# Fitting a minibinder to a GNAT acetyltransferase

How does a binder grip a surface where greasy rings and charged groups lie side by side? This site on a GNAT family acetyltransferase from Paenibacillaceae mixes aromatic side chains with a loop rich in acids and bases. A partner has to cover the nonpolar patches while leaving each charge either in water or suitably paired.

Target sequence: MLIQVTSFPADSKVRELMEYAVGFDPEREKEAWKLYESSKDAELFVYKEEEQVVGLIGLSFANSEQMNVLHLAIDPEDRFKGYGRGLIVEALLLKRPRLVTAVTDEEGADFFRNIGFTVNGFIPSSGGAEQFRCVYNAGEDNEN

Starting minibinder, 72 residues: MSKLERFEENLAEVKDFDSEAFRLFNEAFEILVKGPDPEEYRRLAREIKELKKENPEAGRAAMRLLQGYGPF

Here is the predicted structure of the unmutated complex.
Amino acid sequence: MLIQVTSFPADSKVRELMEYAVGFDPEREKEAWKLYESSKDAELFVYKEEEQVVGLIGLSFANSEQMNVLHLAIDPEDRFKGYGRGLIVEALLLKRPRLVTAVTDEEGADFFRNIGFTVNGFIPSSGGAEQFRCVYNAGEDNEN
Amino acid sequence: MSKLERFEENLAEVKDFDSEAFRLFNEAFEILVKGPDPEEYRRLAREIKELKKENPEAGRAAMRLLQGYGPF
């Protein structure tokens, strides 16, 4: 079950999950909090299973049909139980986007590929390691 | 980045390792090399969280290394 985070500063469990989502990079964490506190086009949710917060997903919207997954984490104590896949499915059901995108590293790309995203590698123009653009066209699946 | 480079970078960020921290760090590296048993991965995550209470820098570095492998 997804529950929106609307109170900031976020509590300690939510902050812990964000650390996982940004790979323990304090600058990326600071930017994430700034985004969710101030932008009307970004929304942050916790994922609860059996009364336990097990994960987090951060979303941004170019419009109501185009959803980007900016942050995604499952608590390491709860990984390999299908919660990552479940979290994405619940976000799709909640928001009903036509197009979903994410940018991630190689390990994250394998996850998105395994749940049905099309994945293409690229080198950012700013340089650095290869990244992967993951795309899911939910519009075709929603045409009923 | 190679798995060994990930290990070395995370290790270099910790100024004070104790023997327990070093053990957990090596176990996290073994998961990166050999692939995880899910229950061992989760057990190690719990032990690293306990380490973080006593040695925050080592616990964060070990968790960052562990997280470098494993899907959501």

Nothing here is tested at the bench: the structures and all changes in binding are computed predictions. Each design applies one or two swaps to the incumbent, the best binder so far, and the swaps carry forward only if the design beats it.

## 1. Y41->W and R60->M

Swapping Y41->W in helix 3 and R60->M in helix 4 is predicted to diminish binding. The binder's Y41 lies against target P76, R79 and F80 and hydrogen bonds to R79, whereas tryptophan touches only F80. Methionine keeps the arginine's contact with target F24 but, being uncharged, gives up its salt bridge to E19. Either loss could account for the result. The starting design remains the incumbent.

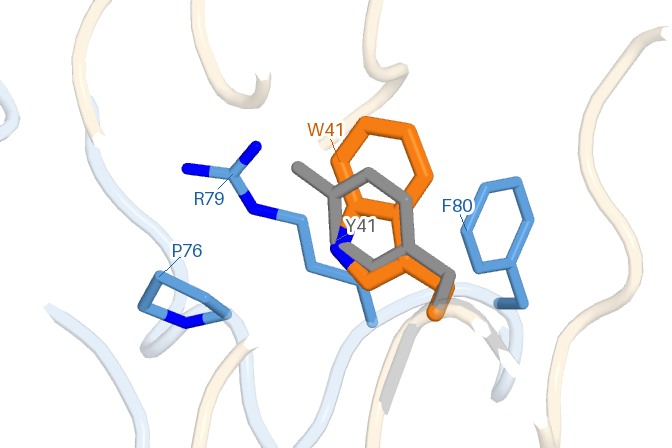
Y41->W beside target P76, R79 and F80, with the old side chain gray, the new one orange and target residues blue. Dashes in these pictures mark polar contacts in a single prediction; the description keeps to bonds found in a majority of the models.

## 2. Y41->A and Q67->Y

With Y41->A and Q67->Y, the modelled interaction stays about the same, and neither swap is kept. Alanine reaches only target F80. In helix 4, the new tyrosine retains the glutamine's packing against target Y20 and R79, adds P76, and trades hydrogen bonds to Y20 and R79 for one to the I74 backbone. It may be making up for the ring removed from position 41, which also covers P76 and R79.

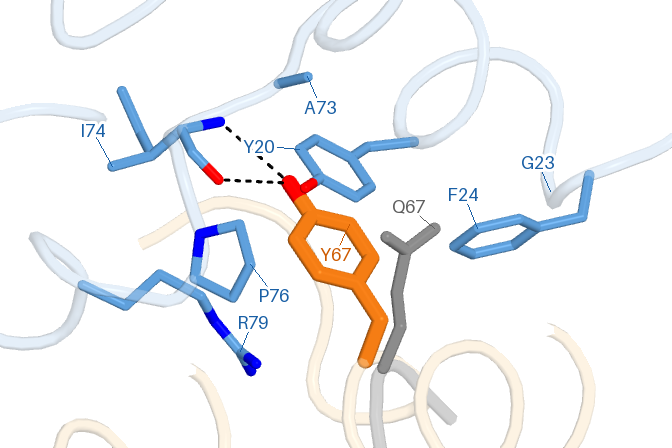
Q67->Y among target residues including Y20, I74, P76 and R79.

## 3. P38->T and P71->W

The modelled interaction gets weaker with P38->T and P71->W. In helix 3, threonine touches target F80 just as proline does. In the binder's tail, tryptophan leaves F80 for target L72, E107, G108 and F111. Other contacts shift both ways, with binder R42, A45 and Q67 each losing one on the target's charged loop. New nonpolar contact may therefore come at a cost to the fit elsewhere.

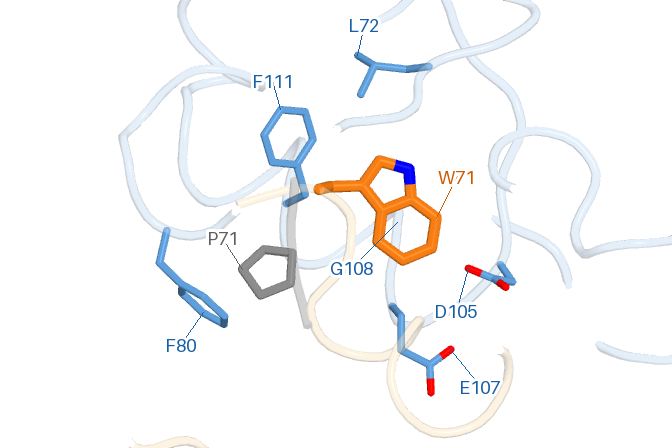
P71->W with target L72, F80, D105, E107, G108 and F111.

## 4. Y41->G and P71->I

Together, Y41->G and P71->I are predicted to diminish binding sharply. The variant cannot be placed reliably on the target, so only the old contacts offer clues. Both original residues lean on target F80, and glycine has no side chain to meet P76 or R79. Its flexibility could also loosen helix 3.

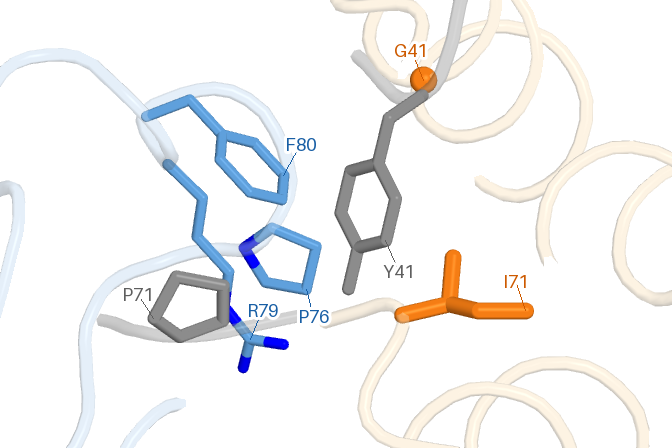
Y41->G and P71->I laid onto the earlier design's pose, near target P76, R79 and F80.

## 5. P36->G

The lone swap P36->G makes the modelled interaction much weaker. In the incumbent, this proline sits in the loop before helix 3 and rests on target F80; the variant has no dependable bound structure. Proline offers both a nonpolar ring and a restrained backbone. Glycine offers neither, so lost packing and a floppier loop are both plausible causes.

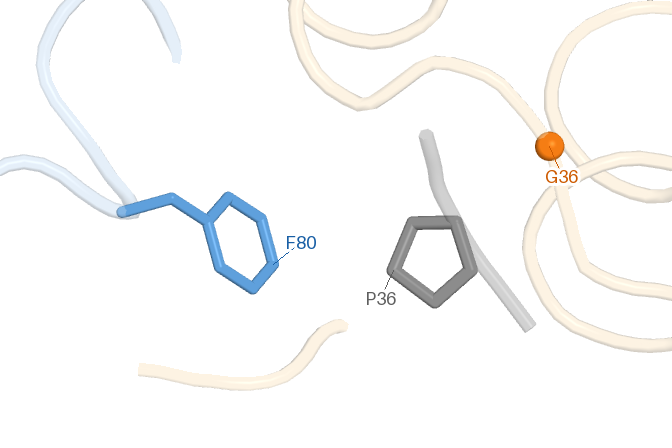
P36->G laid onto the earlier design's pose, beside target F80.

## 6. Y41->K and K52->F

Predicted binding falls steeply with Y41->K and K52->F, both in helix 3. How this variant would sit is uncertain. Lysine would replace an aromatic ring with a positive charge near target R79, and phenylalanine cannot keep the salt bridge from binder K52 to target E19. The two effects cannot be separated here.

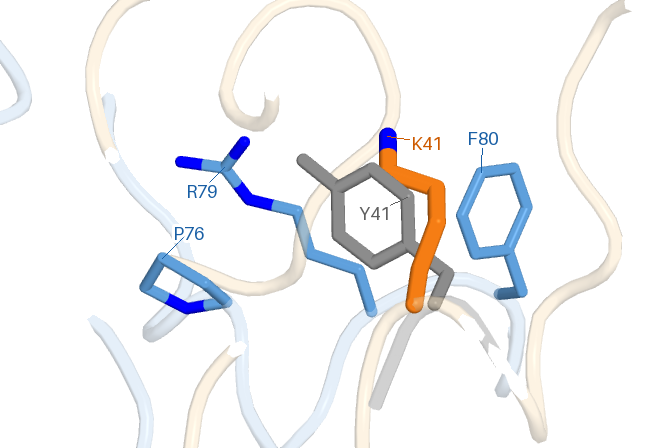
Y41->K superimposed on the earlier design's pose, with target P76, R79 and F80.

## 7. A45->L and R64->A

Combining A45->L with R64->A greatly weakens the modelled interaction and leaves no trustworthy arrangement of the complex. The small A45 in helix 3 fits against target P76 and E77, where leucine may be too bulky. In helix 4, R64 lies along target F24, which alanine may be too short to cover.

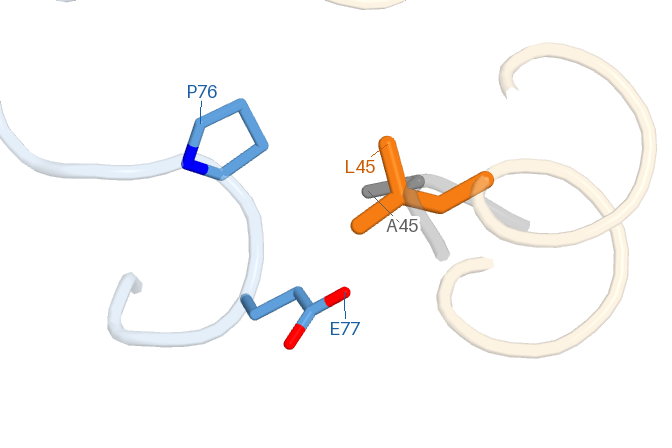
A45->L next to target P76 and E77.

## 8. R42->H and R46->Y

The helix 3 swaps R42->H and R46->Y leave predicted binding essentially unchanged, so the incumbent stays. Histidine preserves the contact with target E77 and the hydrogen bond to the R79 backbone. It loses packing against target D78 and K81 but also takes a positive charge away from K81, and these effects may cancel. Tyrosine meets E77 as the arginine it replaces does.

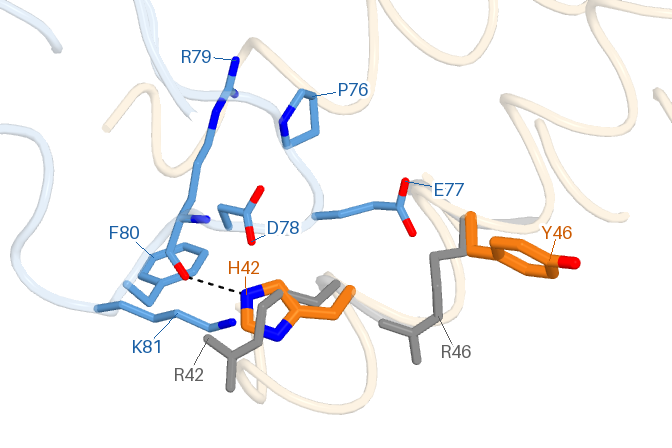
R42->H and R46->Y along the target stretch from P76 to K81.

## 9. M63->E

On its own, M63->E is predicted to diminish binding severely. The methionine extends from helix 4 to target Y20, F24 and P76, a largely nonpolar cluster. No reliable complex emerges with glutamate. The likely reason is the cost of stripping water from a carboxylate and setting it among those rings.

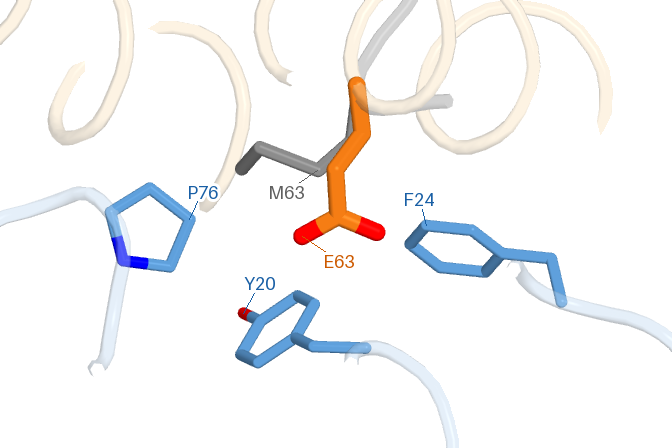
M63->E laid onto the earlier design's pose, with target Y20, F24 and P76.

## 10. R6->A and Y41->I

After R6->A and Y41->I, the modelled interaction gets far weaker, and the binder's placement is unresolved. Alanine cannot form the salt bridge from helix 1 to target E107. Isoleucine is hydrophobic, but lacks the tyrosine's flat ring and a hydroxyl to offer target R79. Either swap, or both, could be responsible.

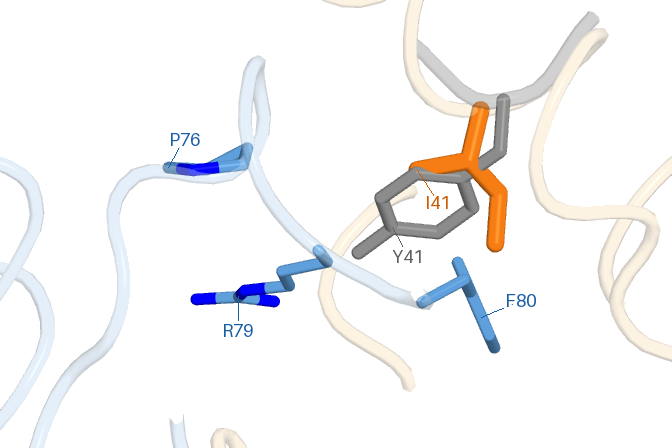
Y41->I overlaid on the earlier design's pose, near target P76, R79 and F80.

## 11. R42->L and A45->G

The pair R42->L and A45->G is expected to diminish binding substantially. Without a credible bound structure, the explanation is tentative. A leucine side chain cannot hydrogen bond to the target R79 backbone as arginine and histidine do. Glycine removes the methyl group facing target P76 and E77 and may destabilize the helix.

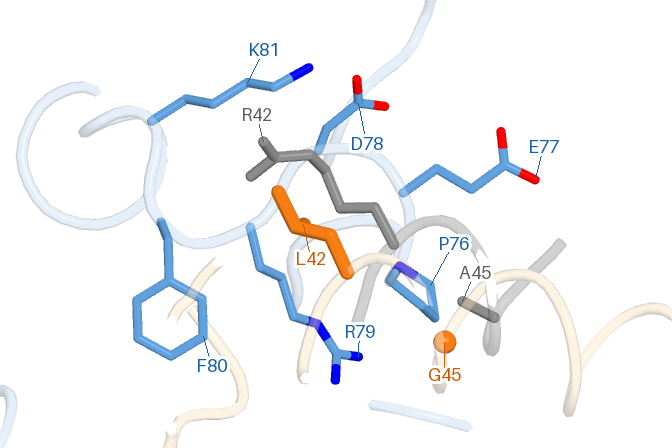
R42->L and A45->G with target residues P76 through K81.

## 12. Y41->K and R46->K

A much weaker modelled interaction follows Y41->K and R46->K, with no settled position for the binder. The swap at 46 is conservative, keeping a positive charge by target E77. Suspicion falls more on lysine at 41, close to target R79 and shared with design 6, although neither design tests it alone.

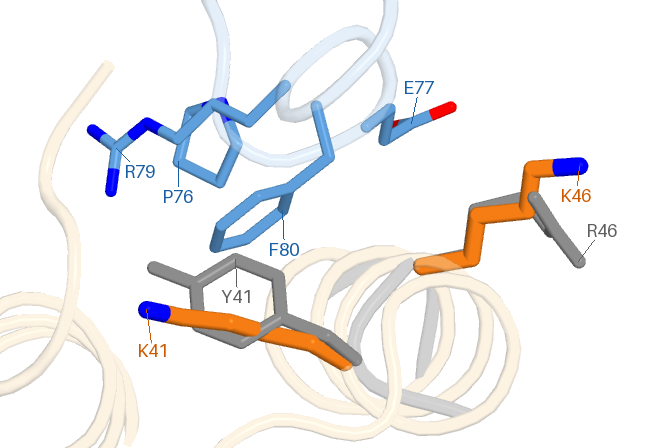
Y41->K and R46->K beside target P76, E77, R79 and F80.

## 13. F22->M and G68->A

Together, F22->M and G68->A are predicted to boost binding, and this design becomes the incumbent. Position 22 in helix 2 has no lasting target contact with either side chain, and position 68 in helix 4 only grazes target E107 before and after. Nearby, binder Q67 exchanges packing against target R79 for a hydrogen bond from its own backbone. Alanine favors helices more than glycine and may steady this region, but neither swap can be credited alone.

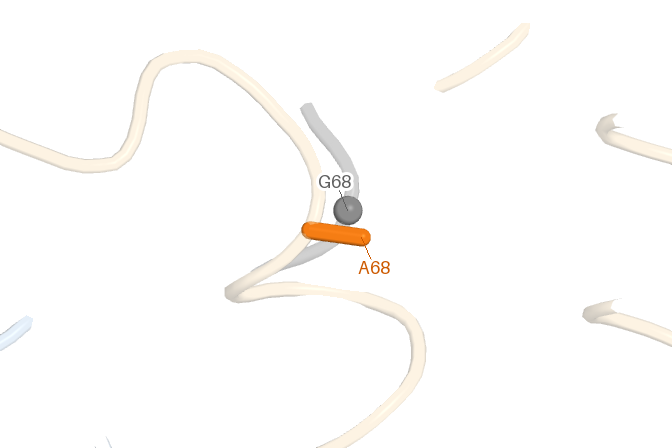
G68->A, with no target residue near enough to draw.

## 14. L4->A and N26->L

With L4->A and N26->L, the modelled interaction gets stronger, and both swaps join the incumbent. Neither position 4 in helix 1 nor position 26 in helix 2 touches the target consistently, before or after. The contacts do not explain this gain; an effect on the binder's own fold is one possibility.

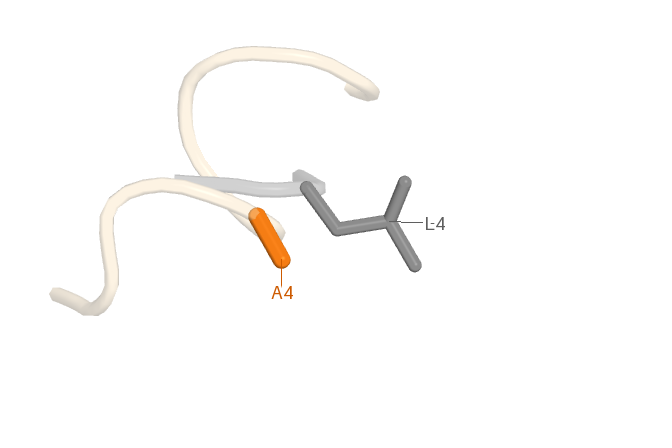
L4->A, with no target residue within drawing range.

## 15. R60->I and Q67->W

Swapping R60->I and Q67->W is predicted to diminish binding, so both are dropped. Isoleucine still touches target F24 but loses the hydrogen bond to its backbone and the salt bridge to E19. Tryptophan spreads across target Y20, A73, I74, P76 and R79, yet forfeits the glutamine's hydrogen bonding to R79. The broader packing apparently does not repay the polar losses.

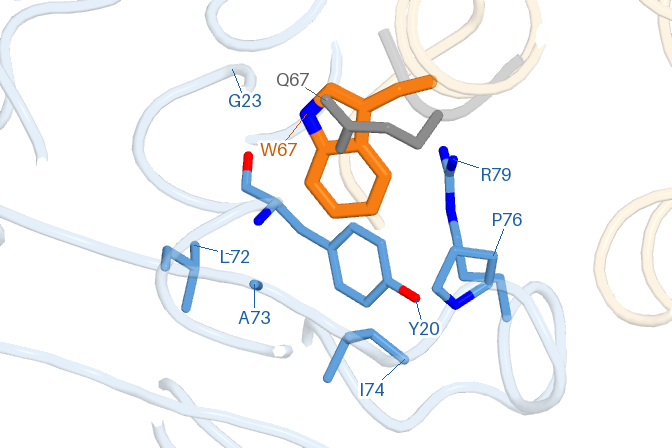
Q67->W among target residues including Y20, A73, I74, P76 and R79.

## 16. F72->I

The single swap F72->I strengthens the modelled interaction and gives a new incumbent. At the binder's C-terminus, phenylalanine contacts target L72, A73, I74 and F111. Isoleucine keeps all but A73, adds R79 and G84, and forms a backbone-to-backbone hydrogen bond with G84. The backbones of binder Y69 and P71 also gain hydrogen bonds, to target R79 and the F80 backbone respectively. The smaller, branched side chain probably lets the whole tail settle against the target.

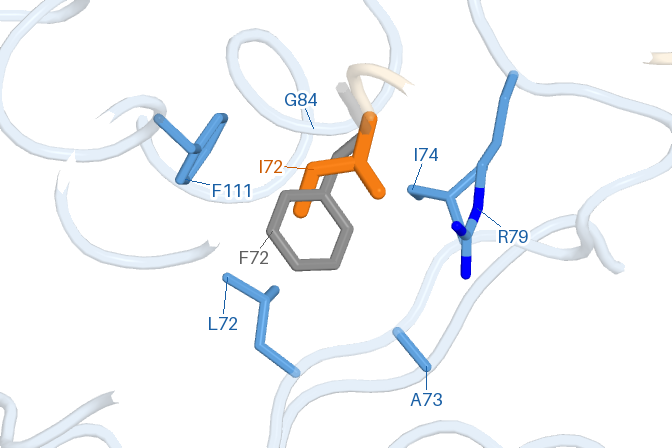
Binder F72->I with target L72, A73, I74, R79, G84 and F111.

## 17. R46->K and I72->F

Applying R46->K and I72->F makes the modelled interaction weaker, and the incumbent holds. Lysine maintains the contact with target E77. Phenylalanine returns to its former contacts, and the backbone hydrogen bonds to target G84 and F80 disappear. This mirrors design 16, suggesting that position 72 drives the loss.

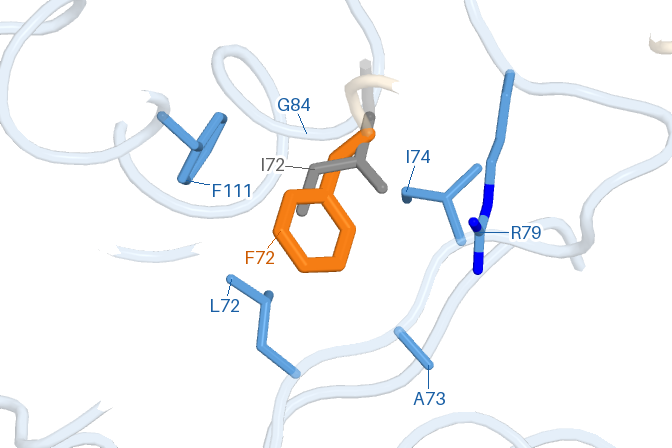
Binder I72->F with target L72, A73, I74, R79, G84 and F111.

## What this target wants from a binder

The best overall is design 16, which carries L4->A, F22->M, N26->L, G68->A and F72->I and is predicted to bind far better than the starting design.

Final sequence: MSKAERFEENLAEVKDFDSEAMRLFLEAFEILVKGPDPEEYRRLAREIKELKKENPEAGRAAMRLLQAYGPI

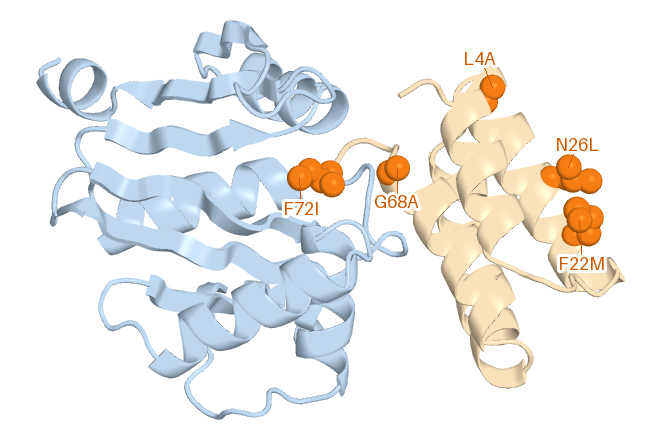
The final complex, with the target pale blue, the binder pale orange and side chains that differ from the start as orange spheres.

The predictions favor nonpolar side chains of well-matched size, most clearly at the binder positions changed alone. They prefer proline at 36 against target F80, methionine at 63 against target Y20, F24 and P76, and isoleucine at 72 against target L72, I74 and F111, with the tail's backbone free to hydrogen bond.

Paired swaps give softer guidance. Along the target's charged loop, the models favor tyrosine at binder position 41, a hydrogen bond donor at 42, a small alanine at 45 and glutamine at 67, although alanine at 41 is tolerated alongside tyrosine at 67. Basic binder residues complete the final interface: R6 pairs with target D105, K49 with E16, D75 and E77, and K52 with E19, while R60 and R64 cover target F24. Swaps with little or no target contact can also improve predicted binding.

The predictions argue against charge at 63 and glycine at 36, and less directly against lysine at 41, glycine on the contact face of helix 3, and trading polar partners for hydrophobic bulk.